Client: The target is ferrous iron transport protein A from Flavobacteriaceae.

Target sequence: MTHSTKKYISDLEEGQKAIIKDIDIDCIPLKIIELGCFPGAEVEMIQKATFNDPLYINIDGTYLSIRKEMAALIEIDNK

Starting antibody Fv, numbered sequentially along each chain: VH: QVQLVQSGAEVKKPGASVKVSCKAFGYTFTDYAIHWVRQAPGQGLEWVGWILPKNGITNYAQKFQGRVTMTRDTSISTAYMELSRLRSDDTAVYYCARLLNYDDEQEIWGQGTMVTVSS VL: DIQMTQSPSSVSASVGDRVTIACRASESILDSLNWYQQRPGKAPQLLIYAASNLESGVPSRFSGSGSGTDFTLTINSLQPEDFATYYCQQDLQSPWTFGGGTKLEIK

The two are predicted to dock like this:
């Protein structure tokens, strides 16, 4: 059963990949967008800290760490 | 007792390389990132980068890209930071740290390693 | 890089005083602001994380407030052991960046 449930980068499990669907530019620091975090980019969950914060991700070949609360603001395509 | 223990002070000439070690005790080394932060004498703190010991993935501050290499040996729970083509403004105390996980886990810093670059 | 601007660069105060240190981020970092204390010759020690949460073992005279771009560390009833340099630091995203520091001198 497939239904439209919004998913965010924070919902990825380690090793999962997704495509960034939407970003509220007013809620996300400009620096992360400059690093490649924009609609159409591929994100991969590399590692989660023991309690899922922070998150270590790969966006189109760039590795970075982000807080879970920011990852929860970046919508991905649900597959 | 959870702790990070670093290698001893180093004196180097300009153009040389230095490799600082950071041995972890009392926790599962591969579960946490290791960060490197430096502090020049009388100056503030500067983030150098992190390594994920589980898989060796790294992230470096732009300033150090091309000169820093972070590695680890999981068999002895040890992280390394190597800085090449040293210059006098690389003189600093270099810290390794297991920085905060957002929970009740404690942040742990090594004691620091003084690296002096002089001719 | 998200730049962190700290003020003042130094302050002198007496035991018992209330001291306030400001930190401003160049863009919103939500609540992802940490405060560190560093005593001479020692590694930094985390005081406050996520803007307002005291790290374990930190005296209640320390408090943090703010969100977005403007943050404040407050020390109520300053004690002699509070002589140190204080740094703010953002960890919303890498690269992690620190403020320039505030040196607190006790008269």
């Amino acid at each position: 059963m497939t239904h439209s449930t919004k998913k965010y980068i924070s919902d990825l499990e380690e090793g999962q990949k997704a495509i960034i669907k939407d970003i509220d530019i007013d809620c996300i620091p400009l620096k992360i967008i400059e690093l490649g975090c924009f609609p159409g980019a591929e994100v991969e969950m590399i590692q989660k800290a023991t309690f899922n914060d922070p998150l270590y991700i790969n966006i189109d070949g760039t590795y970075l760490s982000i807080r879970k609360e920011m990852a929860a603001l970046i919508e991905i395509d649900n597959k | 007792q959870v702790q990070l223990v670093q290698s001893g002070a180093e004196v180097k000439k300009p153009g040389a390389s230095v490799k600082v070690s950071c041995k972890a005790f009392g926790y599962t080394f591969t579960d946490y990132a290791i960060h490197w932060v430096r502090q020049a004498p009388g100056q503030g703190l500067e983030w150098v980068g992190w390594i994920l010991p589980k898989n060796g993935i790294t992230n470096y501050a732009q300033k150090f890209q091309g000169r820093v290499t972070m590695t680890r040996d999981t068999s002895i729970s040890t992280a390394y930071m190597e800085l090449s083509r040293l210059r006098s403004d690389d003189t600093a105390v270099y810290y390794c740290a297991r920085l905060l996980n957002y929970d009740d886990e404690q942040e742990i810093w090594g004691q620091g390693t003084m690296v002096t670059v002089s001719s | 890089d998200i730049q962190m601007t700290q003020s003042p660069s130094s302050v002198s105060a007496s035991v018992g005083d209330r001291v306030t240190i400001a930190c401003r981020a160049s863009e919103s970092i939500l609540d992802s602001l940490n405060w560190y204390q560093q005593r001479p010759g020692k590694a930094p020690q985390l005081l406050i994380y996520a803007a307002s949460n005291l790290e374990s073992g930190v005296p209640s005279r320390f408090s943090g407030s703010g969100s977005g771009t403007d943050f404040t560390l407050t020390i109520n009833s300053l004690q002699p052991e509070d002589f140190a340099t204080y740094y703010c630091q953002q960890d919303l995203q890498s690269p992690w960046t620190f403020g320039g520091g505030t040196k607190l001198e006790i008269k």

Consultant: All structures and binding effects here are computed, and none has been tested experimentally.

Client: VH K54 grazes target E14 and Q47, and VL D91 grazes target R67. Is VH K54→V + VL D91→N predicted to bind better, worse or the same as the start?

Consultant: Worse. The model cannot place it reliably. Losing charges near the target may matter, but the two substitutions cannot be judged separately.

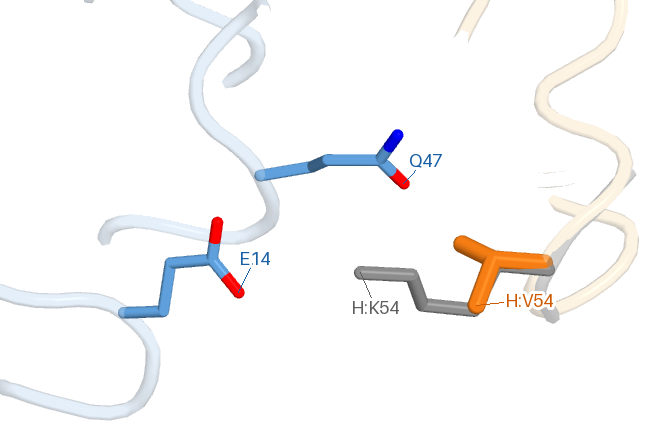
VH K54→V overlaid on the earlier pose near target E14 and Q47, with the old side chain gray, the new orange and target residues blue. In every panel, a dashed line is a polar contact in that particular model; a bond that most other predictions lack is treated as absent in the text.

Client: VL Q93 rests against target I32 and M70. How does predicted affinity change with VL Q93→Y?

Consultant: It falls, and no dependable pose emerges. A rigid aromatic ring may fit poorly here.

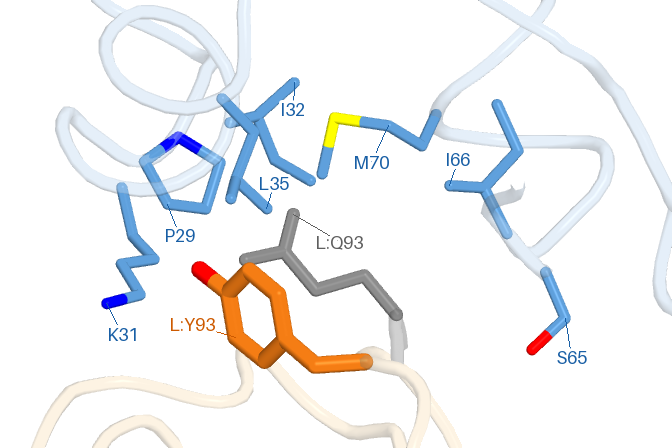
VL Q93→Y, with target residues including I32, L35 and M70.

Client: VH T58, in CDR-H2, brushes target Y63. Does VH T58→L damage the interface?

Consultant: Yes, predicted binding suffers. The pose is uncertain, and that marginal contact does not explain the loss.

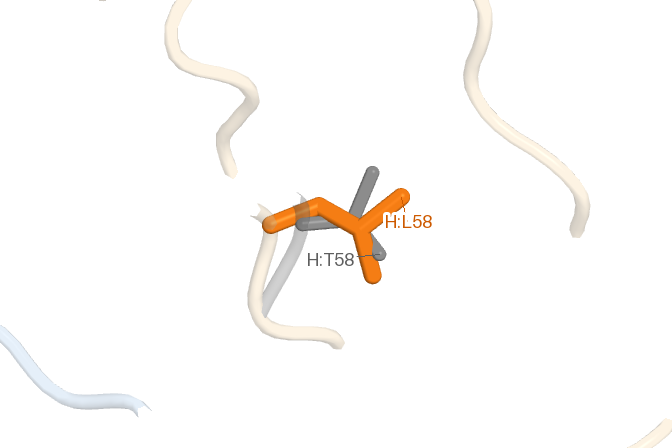
VH T58→L overlaid on the earlier pose.

Client: VH L100 just reaches target P54, and VL S32 hydrogen-bonds to target R67. Should I prioritize VH L100→F + VL S32→K?

Consultant: No, predicted binding falls, with no trustworthy pose. Lysine may repel R67, though the larger phenylalanine could also be responsible.

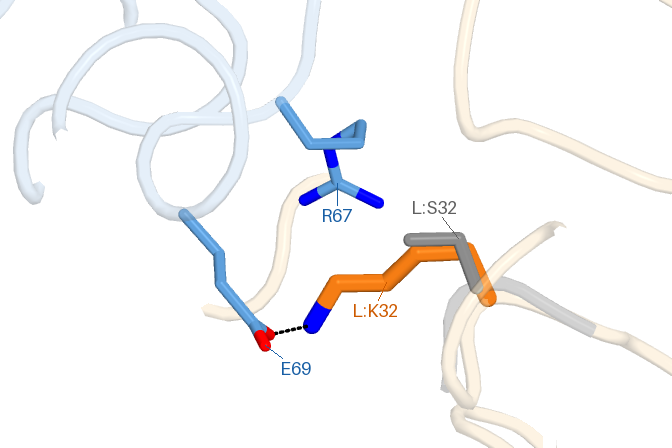
VL S32→K with target R67 and E69.

Client: VH L99, in CDR-H3, has no lasting target contact. Could VH L99→E boost binding?

Consultant: Yes, it is predicted to, and this becomes the best design so far. The glutamate hydrogen-bonds to target Y56, apparently putting an idle position to use by bringing an acceptor within reach of the tyrosine.

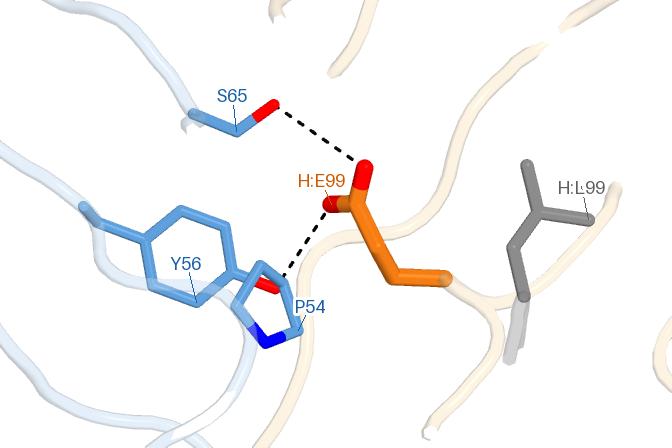
VH L99→E with target P54, Y56 and S65.

Client: With VH E99 carried forward, is VH L100→E, at the leucine skimming target P54, an upgrade?

Consultant: No, it is a large predicted downgrade, with no reliable pose. Another carboxylate in this already acidic loop may be hard to accommodate.

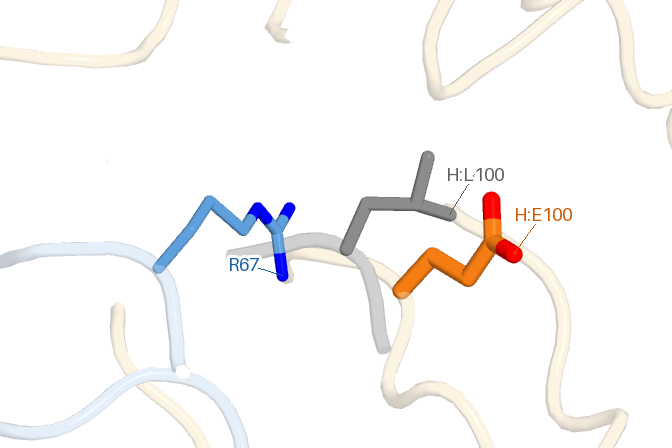
VH L100→E overlaid on the earlier pose near target R67.

Client: VH E99 bonds to target Y56, while VH L100 skims target P54. How does VH E99→D + VH L100→K compare with the best design so far?

Consultant: Its predicted binding is far worse, and its placement is unresolved. Shortening the acid, replacing leucine with a charge, or both could be the cause.

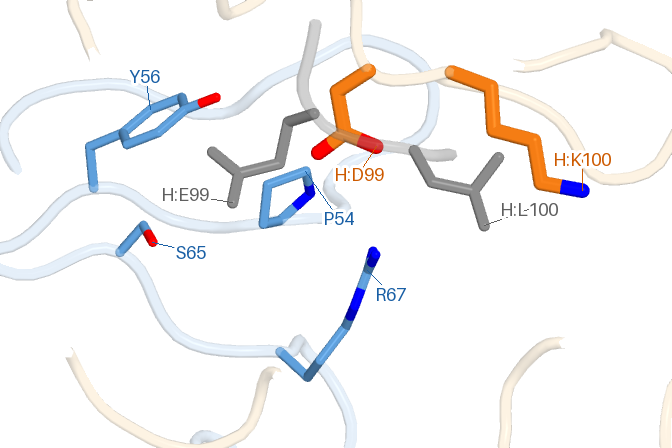
VH E99→D + VH L100→K overlaid on the earlier pose near target P54, Y56, S65 and R67.

Client: Describe the change in predicted affinity from VH E99→A, which replaces that partner of target Y56.

Consultant: It falls steeply. There is no dependable pose, but alanine's side chain cannot make the hydrogen bond, which suggests that the glutamate matters.

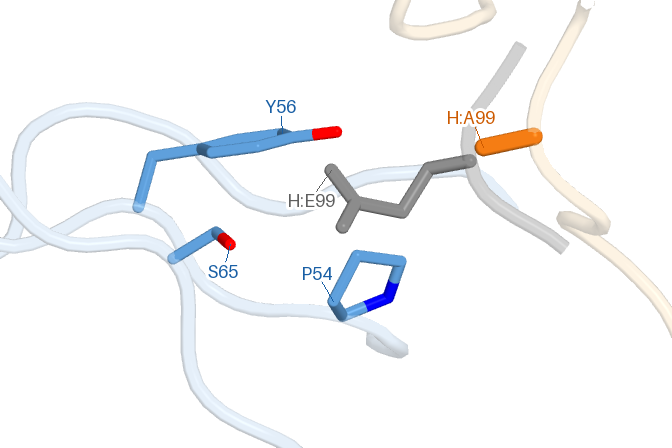
VH E99→A overlaid on the earlier pose near target P54, Y56 and S65.

Client: In the best design so far, VL Q93 lies against target M70. Does VL Q93→I harm the interface?

Consultant: No, predicted binding benefits greatly, and the substitution is kept. Isoleucine nestles among target I32, L35, L64, I66 and M70. Elsewhere, VL S32 gains a hydrogen bond to target E69, and VL S94 gains one to target S65. This hydrophobic patch seems to suit a compact aliphatic side chain better than polar glutamine or bulky tyrosine.

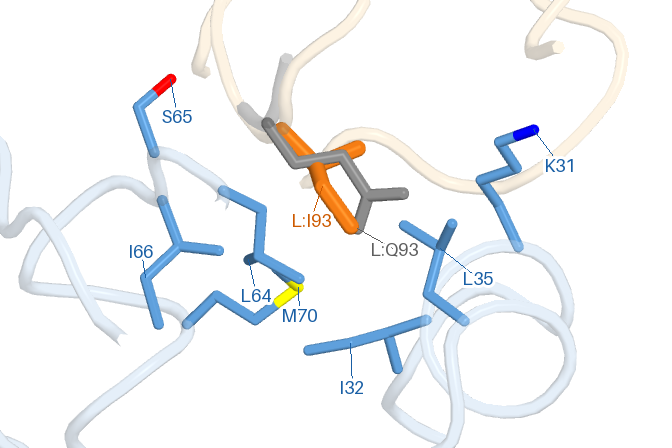
VL Q93→I, with target residues including I32, L35, L64, I66 and M70.

Client: VH D103 leans on target F51, while VL I29 has no consistent target contact. Does VH D103→E + VL I29→V deserve priority?

Consultant: Yes, predicted binding rises, and both carry forward. VH E103 still meets F51, and VL V29 brushes target E69. The backbones of VL D31 and S32 gain hydrogen bonds to E69, while VL E27 loses one to the backbone of target K31. CDR-L1 may sit better, but neither substitution can take sole credit.

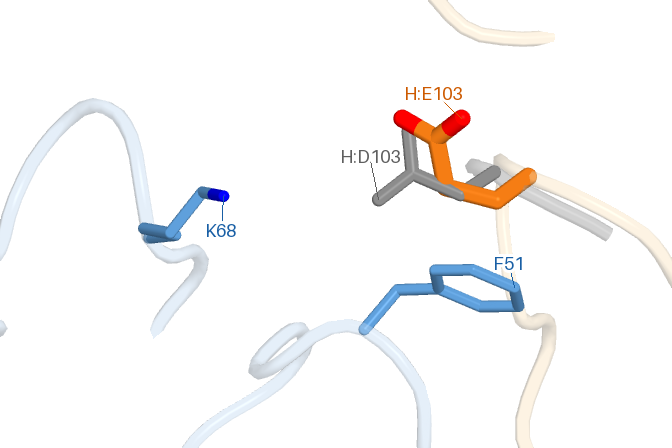
VH D103→E with target F51 and K68.

Client: VH E99 now contacts target P54 as well as Y56. VL L92 lies against target P29, E69 and M70 and shares a backbone hydrogen bond with target R67. Could VH E99→R + VL L92→Y strengthen binding?

Consultant: No, it is expected to weaken it greatly. The binder shifts, VH R99 finds no stable target partner, and VL Y92 only grazes target S65 and I66. Charge reversal and added bulk are both plausible causes.

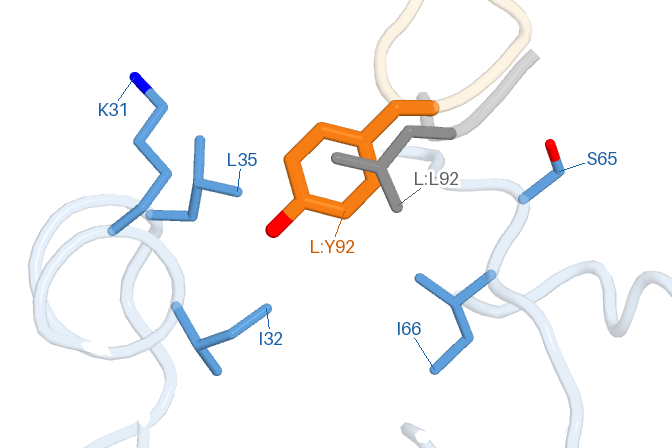
VL L92→Y, with the old binder overlaid on the new pose, near target K31, I32, L35, S65 and I66.

Client: VH D104 lightly touches target F51, and VL S32 bonds to target E69 through backbone and side chain. Is VH D104→V + VL S32→N an upgrade?

Consultant: No, it is a large predicted downgrade. Valine settles against F51, but asparagine bonds to the backbone of target S65 in a shifted pose, and VH A33 and L52 lose target Y56. The new contacts apparently cannot repay those losses.

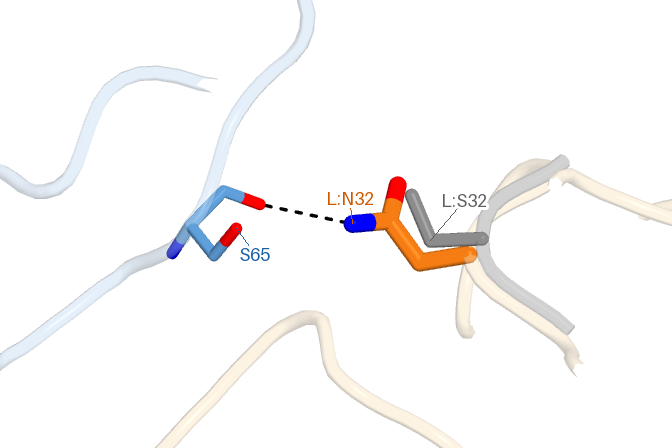
VL S32→N, with the old binder overlaid on the new pose, near target S65.

Client: VH E99 touches target P54 and bonds to target Y56. Is VH E99→D alone better, worse or the same?

Consultant: Far worse, by prediction. Aspartate still bonds to Y56 but loses P54, and the binder moves, parting VH W50 from target L64 and VH L52 from Y56. Glutamate's extra methylene probably allows the bond without displacing the neighboring contacts.

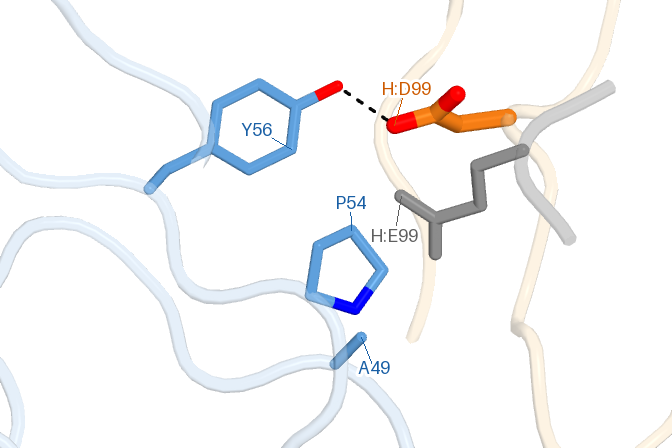
VH E99→D with target A49, P54 and Y56.

Client: VH T58 still brushes target Y63. What does VH T58→F do to predicted affinity?

Consultant: It holds about steady, so threonine stays. Phenylalanine also only skims Y63, apparently adding little. The contacts do not explain why leucine fares worse in the starting design.

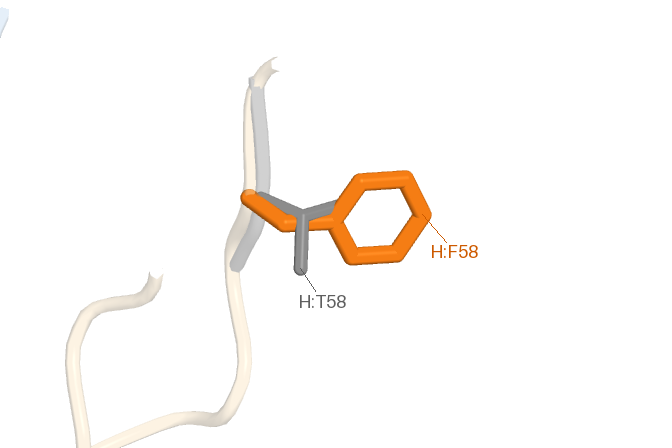
Close-up of VH T58→F.

Client: VH N101 hydrogen-bonds to the backbone of target T50, and VH E103 rests on target F51. Does VH N101→V + VH E103→D damage the interface?

Consultant: Yes, predicted binding suffers badly. In an altered pose, valine meets target A49 and aspartate has no persistent contact. Valine's side chain cannot replace the hydrogen bond, although the shorter acid may also contribute.

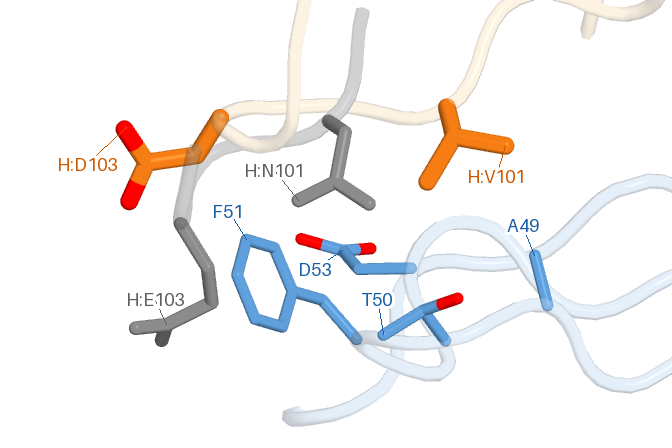
VH N101→V + VH E103→D with target A49, T50, F51 and D53.

Client: With VH E103 against target F51 and VL S32 bonded to target E69, should I prioritize VH E103→V + VL S32→D?

Consultant: No, predicted binding drops sharply. Valine keeps the F51 contact. Aspartate meets target R67 but sits near the negative E69, which loses contacts with VL D31 and L92. Repulsion is a reasonable inference, though the pair does not isolate it.

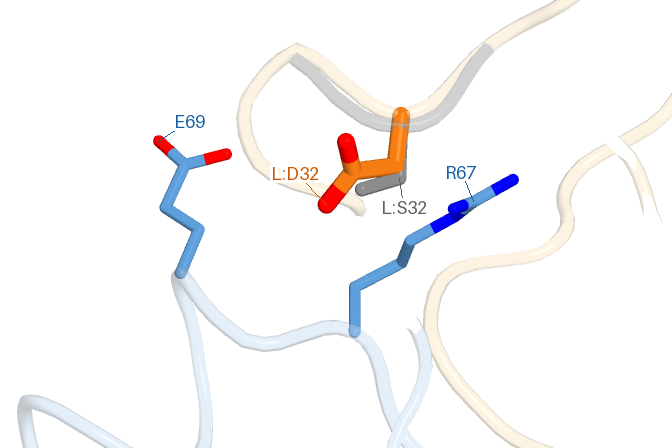
VL S32→D with target R67 and E69.

Client: VH H35, in CDR-H1, makes only glancing contact with target Y56. Could VH H35→A boost binding?

Consultant: No, modeled binding is much weaker. Alanine has no regular target contact, the pose changes, and VH W50 and L52 both lose Y56. Histidine may support the residues surrounding that tyrosine.

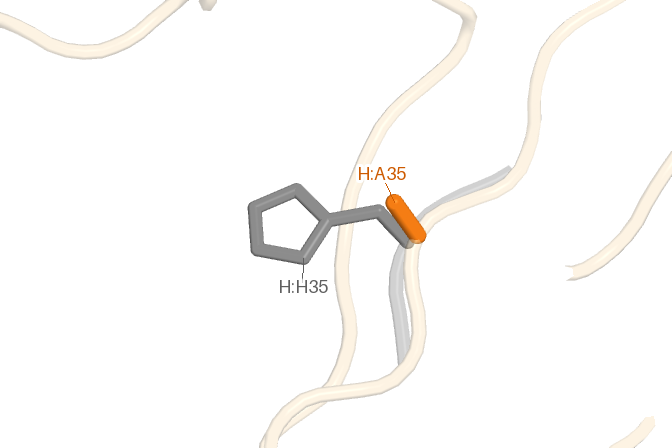
VH H35→A, with the old binder overlaid on the new pose.

Client: VL S94 hydrogen-bonds to the backbone and side chain of target S65. Is VL S94→L an upgrade?

Consultant: No, it is a major predicted downgrade. Leucine lies against target L64 and S65 without those bonds, and VH E99 loses its bond to target Y56. A small hydroxyl side chain seems better suited to this strand's polar groups.

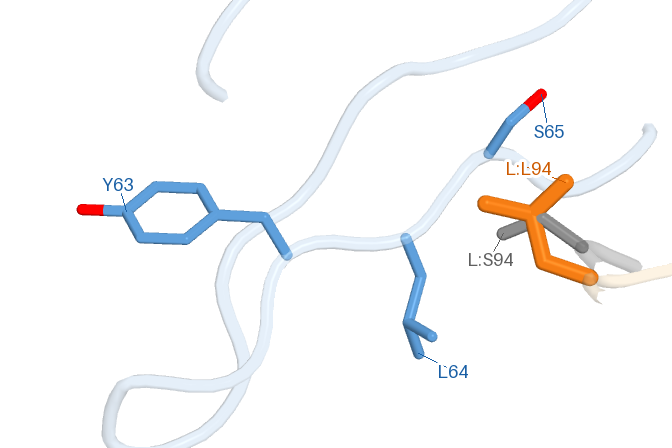
VL S94→L with target Y63, L64 and S65.

Client: Which design ranks best overall?

Consultant: The one with VH L99→E + VH D103→E + VL I29→V + VL Q93→I. It has a confidently modeled interface and is predicted to bind far better than the start.

Its sequence: VH: QVQLVQSGAEVKKPGASVKVSCKAFGYTFTDYAIHWVRQAPGQGLEWVGWILPKNGITNYAQKFQGRVTMTRDTSISTAYMELSRLRSDDTAVYYCARELNYEDEQEIWGQGTMVTVSS VL: DIQMTQSPSSVSASVGDRVTIACRASESVLDSLNWYQQRPGKAPQLLIYAASNLESGVPSRFSGSGSGTDFTLTINSLQPEDFATYYCQQDLISPWTFGGGTKLEIK

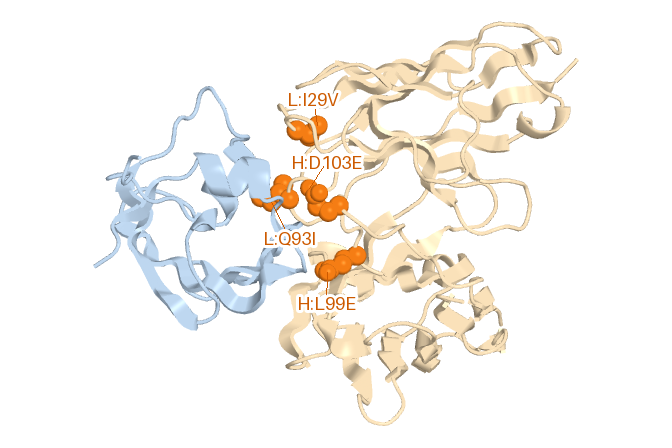
The final complex, with the target pale blue, the binder pale orange and side chains that differ from the start as orange spheres.

Client: What does this target want from a binder?

Consultant: The predictions most clearly favor isoleucine at VL 93, against target I32, L64, I66 and M70, and glutamate at VH 99, long enough to reach target Y56 while VH A33, W50 and L52 stay around the ring. They also favor keeping the small, polar VL S94 opposite target S65, and VH H35 despite its slight contact.

Paired substitutions give less certain support for serine at VL 32 beside target E69, leucine at VL 92 against target P29 and M70, asparagine at VH 101 for the backbone of target T50, and VH E103 together with VL V29.

The predictions argue against shortening VH E99, putting an acid at VH 100, tyrosine at VL 93 or leucine at VL 94, and probably against adding negative charge beside target E69. A new contact tends not to help when it displaces the binder from target Y56 and L64.